# Antibody swaps against the mannitol EIIA domain

The target is the EIIA domain of the mannitol-specific PTS component EIICBA from Escherichia coli.

Target sequence: FKLGAENIFLGRKAATKEEAIRFAGEQLVKGGYVEPEYVQAMLDREKLTPTYLGESIAVPHGTVEAKDRVLKTGVVFCQYPEGVRFGEEEDDIARLVIGIAARNNEHIQVITSLTNALDDESVIERLAHTTSVDEVLELLAGR

Starting antibody Fv, with heavy (HC) and light (LC) chains each numbered sequentially: VH: QVQLVQSGAEVKKPGASVKVSCKAFGYKFIKYDLHWVRQAPGQGLEWVGWIDPRKGKTNYAQKFQGRVTMTRDTSISTAYMELSRLRSDDTAVYYCARSIKIDFILLIWGQGTMVTVSS VL: DIQMTQSPSSVSASVGDRVTIACRASESIEGELNWYQQRPGKAPQLLIYATDDLYSGVPSRFSGSGSGTDFTLTINSLQPEDFATYYCQQSYRRPLTFGGGTKLEIK

Predicted complex (target, then binder):
Amino acid sequence: FKLGAENIFLGRKAATKEEAIRFAGEQLVKGGYVEPEYVQAMLDREKLTPTYLGESIAVPHGTVEAKDRVLKTGVVFCQYPEGVRFGEEEDDIARLVIGIAARNNEHIQVITSLTNALDDESVIERLAHTTSVDEVLELLAGR
Amino acid sequence: QVQLVQSGAEVKKPGASVKVSCKAFGYKFIKYDLHWVRQAPGQGLEWVGWIDPRKGKTNYAQKFQGRVTMTRDTSISTAYMELSRLRSDDTAVYYCARSIKIDFILLIWGQGTMVTVSS
Amino acid sequence: DIQMTQSPSSVSASVGDRVTIACRASESIEGELNWYQQRPGKAPQLLIYATDDLYSGVPSRFSGSGSGTDFTLTINSLQPEDFATYYCQQSYRRPLTFGGGTKLEIK
């Protein structure tokens, strides 16, 4: 997958995961990755099981039934330095909320790539607190 | 390469317990969930349960509640399934399989461990 | 628990044939249906996930379709390596549940 500076949103705050998911979905719409109905599909998908991967990372995406609403594959990187609860445990706090739109068959590849790229705690800490879009691009591109 | 390697075959008597191990290679053990699935000879696949290796949280199919315990040792990247009060109909190949935490798609499977329960 | 019913339980076919395998869920699983192939003596291997998404490296002669409760695996132009047992599995809710399997045999 590709991540451009126009899809990186730093310094965000949200009271709930639904607020963070809606923001990510709206940015996917604005970027031409999904149709507007995909935002609700992302909220619906989160109700099935949390999209929290662990290690401060959540990967909200739509339901399988909404995959025809995806126009092109892409991600939006949303940073929440103060965190947003995304999982079932009280310490399941996401500081990186990465919204995913994937054309068929690319879904597993995108999530696996993110899991592997974000396997270093020191990289995650830098990503969670950086104020530099260029630093995000450099840290993720080198992986 | 990513791989799951299981312990060897076991032969047990009814009423005993068995503990099967599943060692992970080639990936960060706590980043993915592990499932246990069994298959009796000539029969289909049956989900036994699941463990999140990071926190040790488990979920078991109702049929196995009270007889199965799933654990892990993160220092050696190994998951375990223990099944107690064995019966002849527990005779099966027991597989471990990996999924990502948010999808229950079983991409990577161990080679299987045959457990035979006979008097 | 979501019951998965698979049919037929076995099918005999020849190389070059087209085979269709059905899978029905006891309630809607919103497209979260996966297909696995198991060759004799081997662990299952993923073929298709999310109803119709072909896993990497799986030949295009395999395809999936369906929605709600009714799903189908289709194999076009069978090859010798396709003679195996096929399982559907729902990933919508825990406990994960499998269909009873369909054994595909050489005629």

All structures and binding changes here are computed predictions, not measurements.

## Mutant 1

Q: What do HC Tyr32→Phe in CDR-H1 and HC Leu107→Glu in CDR-H3 do?

A: They are predicted to be harmless, and the starting design remains the baseline. HC Phe32 keeps the ring against target Thr115 and also reaches Thr112 on the same helix. HC Glu107 largely gives up leucine's nonpolar contact with target Ile108.

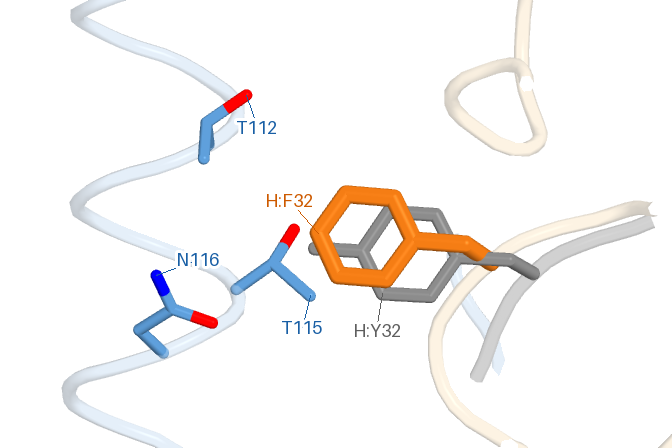
HC Tyr32→Phe, old side chain gray and new orange, with target Thr112, Thr115 and Asn116 in blue. These views use one predicted model apiece and draw its polar contacts as dashes; only those that persist from model to model count as bonds in the text.

## Mutant 2

Q: How do HC Lys28→Arg, HC Tyr32→Phe and LC Glu30→Gln fare?

A: The calculation is indifferent, so the baseline stays. In CDR-H1, HC Arg28 adds salt bridges to target Glu55 and Asp119, while HC Phe32 again reaches target Thr112. In CDR-L1, LC Gln30 removes a negative charge beside target Glu65. Possibly offsetting this, HC Lys57 loses its bridge to target Glu89.

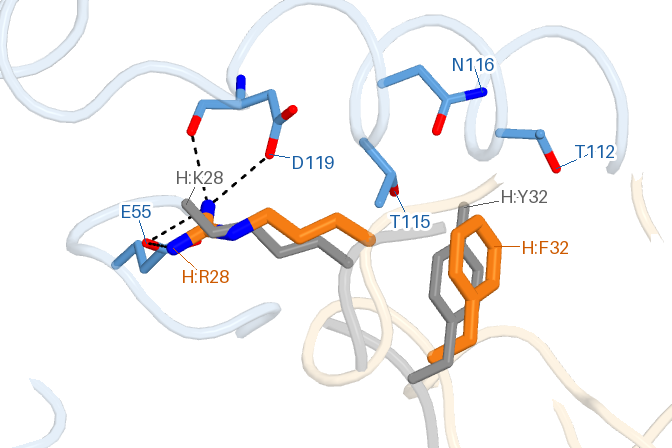
HC Tyr32→Phe and Lys28→Arg with target Glu55, Thr112, Thr115 and Asp119.

## Mutant 3

Q: What if HC Lys28→Arg accompanies HC Ile102→Val and Ile105→Val in CDR-H3?

A: The set is predicted to be harmless and is not kept. HC Arg28 forms the same bridges, HC Val102 adds contact with target Val59 and His61, and HC Val105 settles against target Ile108. However, HC Asp103 loses its hydrogen bond to target His107.

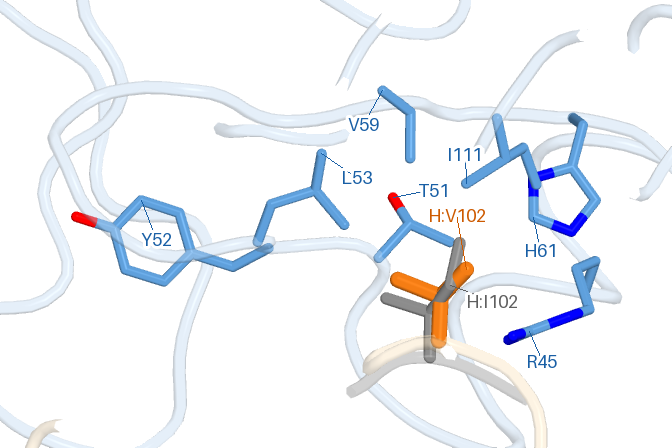
HC Ile102→Val with target Thr51, Leu53, Val59, His61 and Ile111.

## Mutant 4

Q: What follows from HC Ile102→Gln, HC Leu107→Val and the framework swap LC Tyr49→Ile?

A: The calculation strongly disfavors them, and the baseline stands. HC Gln102 leaves target Thr51, Leu53 and Ile111 for Thr49 and Pro50, suggesting that an amide suits the largely nonpolar patch poorly. HC Val107 and LC Ile49 both lose packing against target Ile108, and tyrosine's hydrogen bond to the target Asn105 backbone disappears.

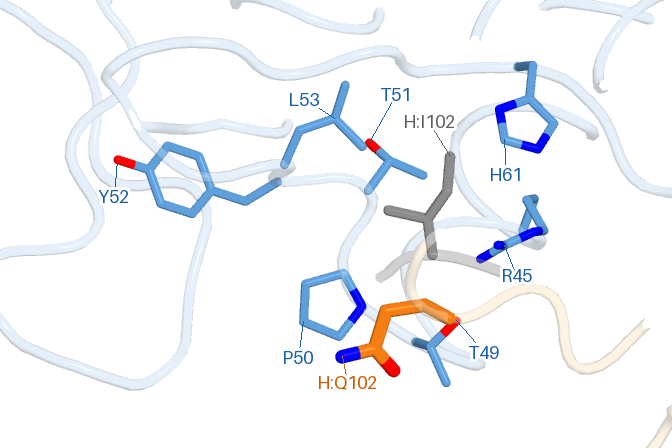
HC Ile102→Gln with target Arg45, Thr49, Pro50, Thr51 and Leu53.

## Mutant 5

Q: What happens when HC Lys28→Arg, HC Ile102→Val and LC Glu30→Gln come together?

A: This is predicted to be slightly helpful and becomes the baseline. HC Arg28 bridges target Glu55 and Asp119, HC Val102 trades target Leu53 for Val59 and His61, and LC Gln30 rests on target Glu65 without a like charge. Better charge matching may contribute, but each swap has also appeared in a neutral mutant.

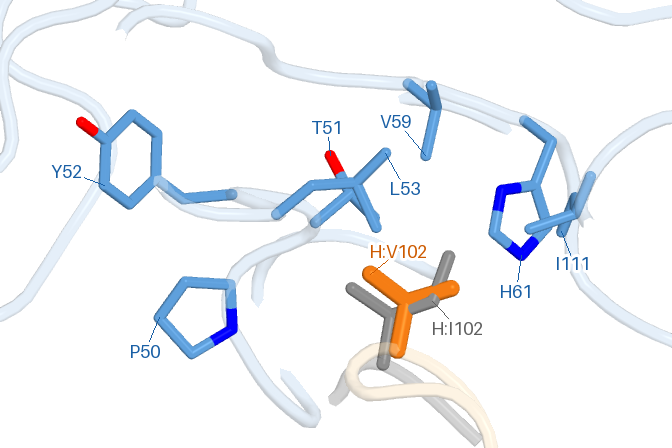
HC Ile102→Val with target Thr51, Val59, His61 and Ile111.

## Mutant 6

Q: How does the new baseline take HC Tyr32→Ser, HC Asp103→His and LC Gln30→Ser?

A: The swaps are predicted to be harmful and are dropped. In CDR-H3, HC His103 still hydrogen-bonds to target His107 but forfeits aspartate's salt bridge to target Arg45. The serines seem too short: HC Ser32 loses target Thr115 and Asn116, and LC Ser30 only grazes target Glu65.

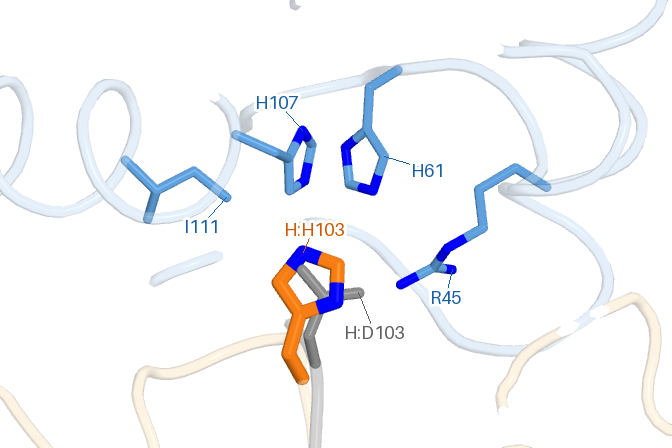
HC Asp103→His with target Arg45, His61 and His107.

## Mutant 7

Q: What about HC Tyr32→Phe with HC Arg54→Leu in CDR-H2?

A: Neither favored nor disfavored, the pair leaves the baseline unchanged. Lacking a hydroxyl, HC Phe32 exchanges a hydrogen bond to target Asn116 for contact with Thr112. HC Leu54 likewise trades a salt bridge with target Asp92 for packing against target Gly54 and Glu55.

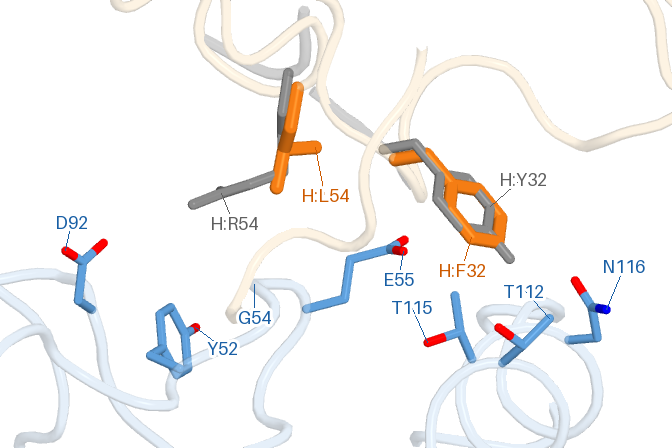
HC Tyr32→Phe and Arg54→Leu with target Gly54, Glu55, Asp92, Thr112 and Asn116.

## Mutant 8

Q: What do the bulkier HC Leu107→Phe and LC Tyr49→Trp do?

A: They are disfavored by the calculation and discarded. HC Phe107 meets target Ile108 as leucine does. LC Trp49 lies across target Asn105, His107 and Ile108, but both it and LC Leu54 lose hydrogen bonds to target Asn105. The larger rings may crowd this site.

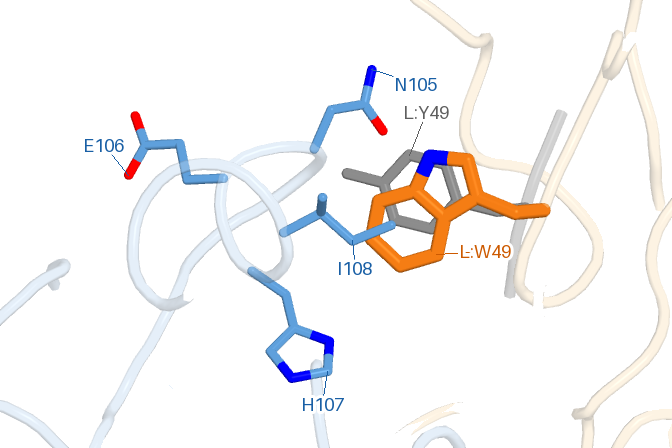
LC Tyr49→Trp with target Asn105, His107 and Ile108.

## Mutant 9

Q: What comes of HC Ile100→Ser in CDR-H3 and LC Ser91→Gly in CDR-L3?

A: The calculation slightly favors them, and both enter the baseline. The contacts do not explain why. HC Ser100 loses most of the contact with target Ile111, and LC position 91 has no lasting target contact before or after.

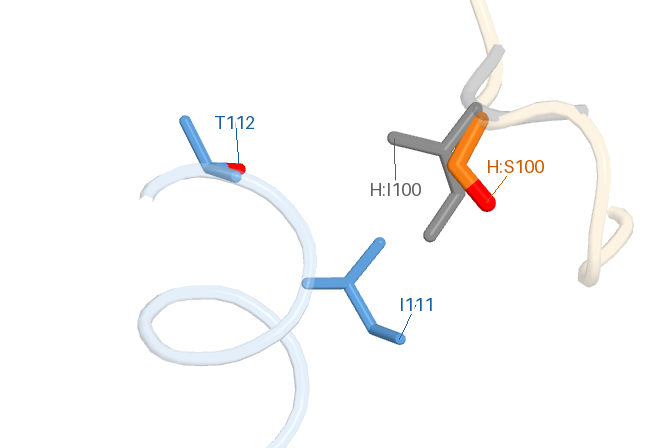
HC Ile100→Ser with target Ile111 and Thr112.

## Mutant 10

Q: How do HC Phe29→Leu, Arg54→Leu and Leu107→Glu fare together?

A: They are predicted to be helpful and are carried forward. HC Leu54 lies against target Gly54 and Glu55, which arginine only brushes in the preceding baseline, and HC Arg28 regains its bridge to target Asp119. HC Leu29 in CDR-H1 makes no steady target contact, and HC Glu107 merely skims target Ile108 and Thr112. No single swap can be credited.

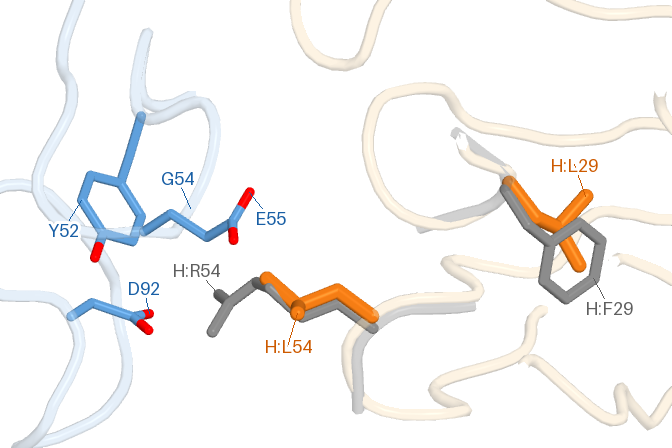
HC Arg54→Leu and Phe29→Leu with target Tyr52, Gly54, Glu55 and Asp92.

## Mutant 11

Q: What is the effect of HC Tyr32→Phe with LC Tyr92→Leu in CDR-L3?

A: The pair is predicted to be harmless, and the baseline holds. HC Phe32 once more adds target Thr112. LC Leu92 covers target Leu48 as tyrosine does, so this nonpolar contact may not need a ring.

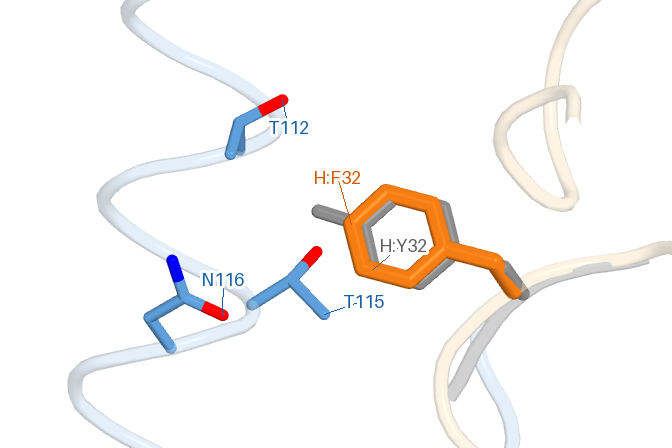
HC Tyr32→Phe with target Thr112, Thr115 and Asn116.

## Mutant 12

Q: What happens with HC Ile30→His in CDR-H1, HC Val102→Gln and LC Tyr49→Phe?

A: This mutant is predicted to be harmful and is set aside. HC Gln102 keeps valine's contacts and adds hydrogen bonds to target Arg45 and Thr51, which may not repay the cost of burying an amide. LC Phe49 loses tyrosine's hydrogen bonds to the target backbone at Asn105, His107 and Ile108. HC position 30 hardly reaches target Glu55 either way.

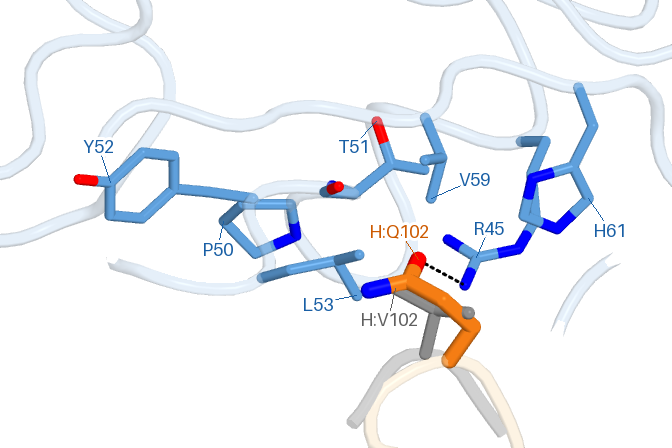
HC Val102→Gln with target Arg45, Thr51, Leu53, Val59 and His61.

## Mutant 13

Q: What if the reversal HC Glu107→Leu joins LC Asp52→His in CDR-L2?

A: The calculation shows no preference, so neither is kept. LC His52 replaces the salt bridge to target Lys67 with a hydrogen bond. HC Leu107 only brushes target Ile108, and the result hints that glutamate there is not essential.

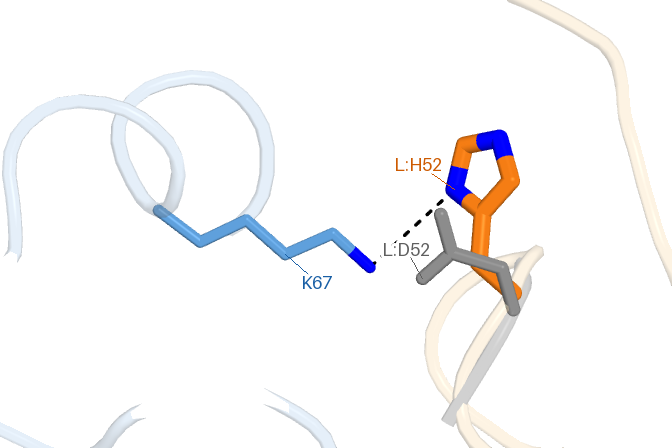
LC Asp52→His with target Lys67.

## Mutant 14

Q: How do HC Arg98→Ser and Val102→Gln in CDR-H3 fare with LC Leu54→Gln in CDR-L2?

A: They are predicted to be very harmful, and the baseline stays. HC Gln102 again puts a polar group against target Leu53 and Val59. HC Ser98 loses a faint contact with target Thr112, while LC Gln54 retains its backbone hydrogen bond to target Asn105. Elsewhere, HC Lys55 loses its bridge to target Asp91, but the contacts do not fully explain so large a drop.

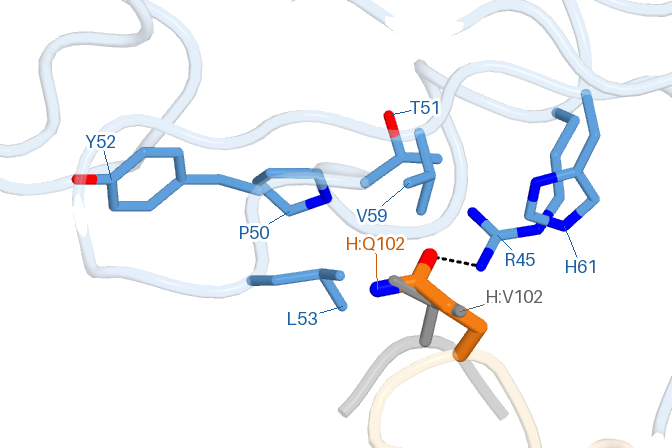
HC Val102→Gln with target Arg45, Leu53, Val59 and His61.

## Mutant 15

Q: What do LC Asp52→Trp and LC Tyr92→Leu do?

A: Together they are predicted to be harmless, leaving the baseline as it is. LC Trp52 leans on target Lys67, perhaps compensating for the lost salt bridge, and LC Leu92 preserves contact with target Leu48.

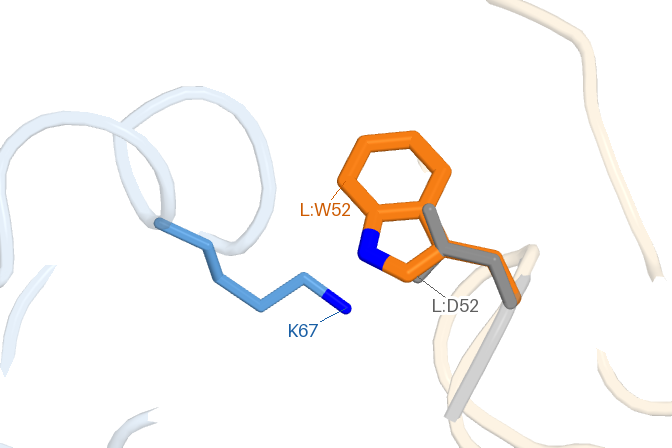
LC Asp52→Trp with target Lys67.

## Mutant 16

Q: What results from LC Tyr49→Ser with LC Asp52→Trp?

A: The calculation neither favors nor disfavors them, and they are not adopted. LC Ser49 loses tyrosine's hydrogen bonds to the target backbone and most contact with target Ile108. LC Trp52 trades the salt bridge for packing against target Val64 and Lys67, which may offset that loss.

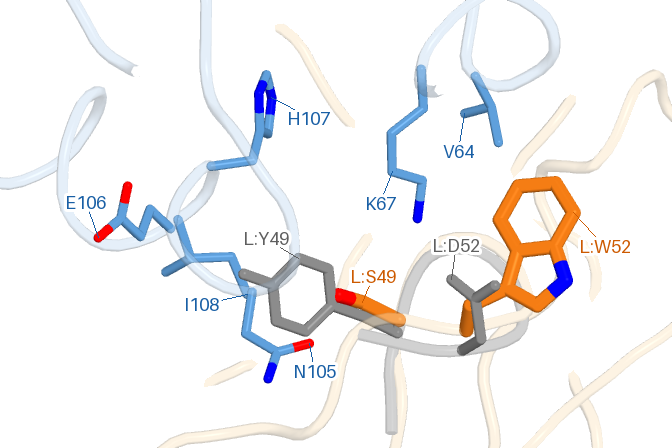
LC Tyr49→Ser and Asp52→Trp with target Val64, Lys67, Asn105, His107 and Ile108.

## The final design

Mutant 10 is the overall best, and the calculation strongly favors it over the start. It carries HC Lys28→Arg, Phe29→Leu, Arg54→Leu, Ile100→Ser, Ile102→Val and Leu107→Glu, with LC Glu30→Gln and Ser91→Gly.

Final sequence: VH: QVQLVQSGAEVKKPGASVKVSCKAFGYRLIKYDLHWVRQAPGQGLEWVGWIDPLKGKTNYAQKFQGRVTMTRDTSISTAYMELSRLRSDDTAVYYCARSSKVDFILEIWGQGTMVTVSS VL: DIQMTQSPSSVSASVGDRVTIACRASESIQGELNWYQQRPGKAPQLLIYATDDLYSGVPSRFSGSGSGTDFTLTINSLQPEDFATYYCQQGYRRPLTFGGGTKLEIK

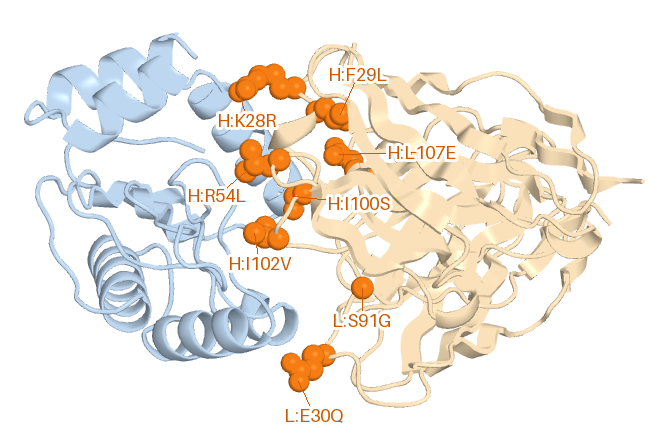
The final complex, with the target pale blue, the binder pale orange and side chains that differ from the start as orange spheres.

## What this target wants

The predictions favor a branched nonpolar side chain at HC 102, such as valine, against target Thr51, Leu53, Val59 and His61. The favored design also meets the target's acids with positive charge: HC Arg28 and Lys31 near target Glu55 and Asp119, and HC Lys55 and Lys57 along the target loop from Glu88 to Asp92. Neutral LC Gln30 faces target Glu65.

LC Tyr49 hydrogen-bonds to the target backbone around Asn105 to Ile108, although serine is tolerated alongside LC Trp52. The calculation allows some freedom at HC 32 (tyrosine or phenylalanine), LC 92 (tyrosine or leucine) and LC 52 (aspartate, histidine or tryptophan).

The predictions argue most consistently against glutamine at HC 102. They also disfavor enlarging HC 107 and LC 49 together, and combining HC His103 with serines at HC 32 and LC 30. Since every mutant combines swaps, these preferences remain inferences.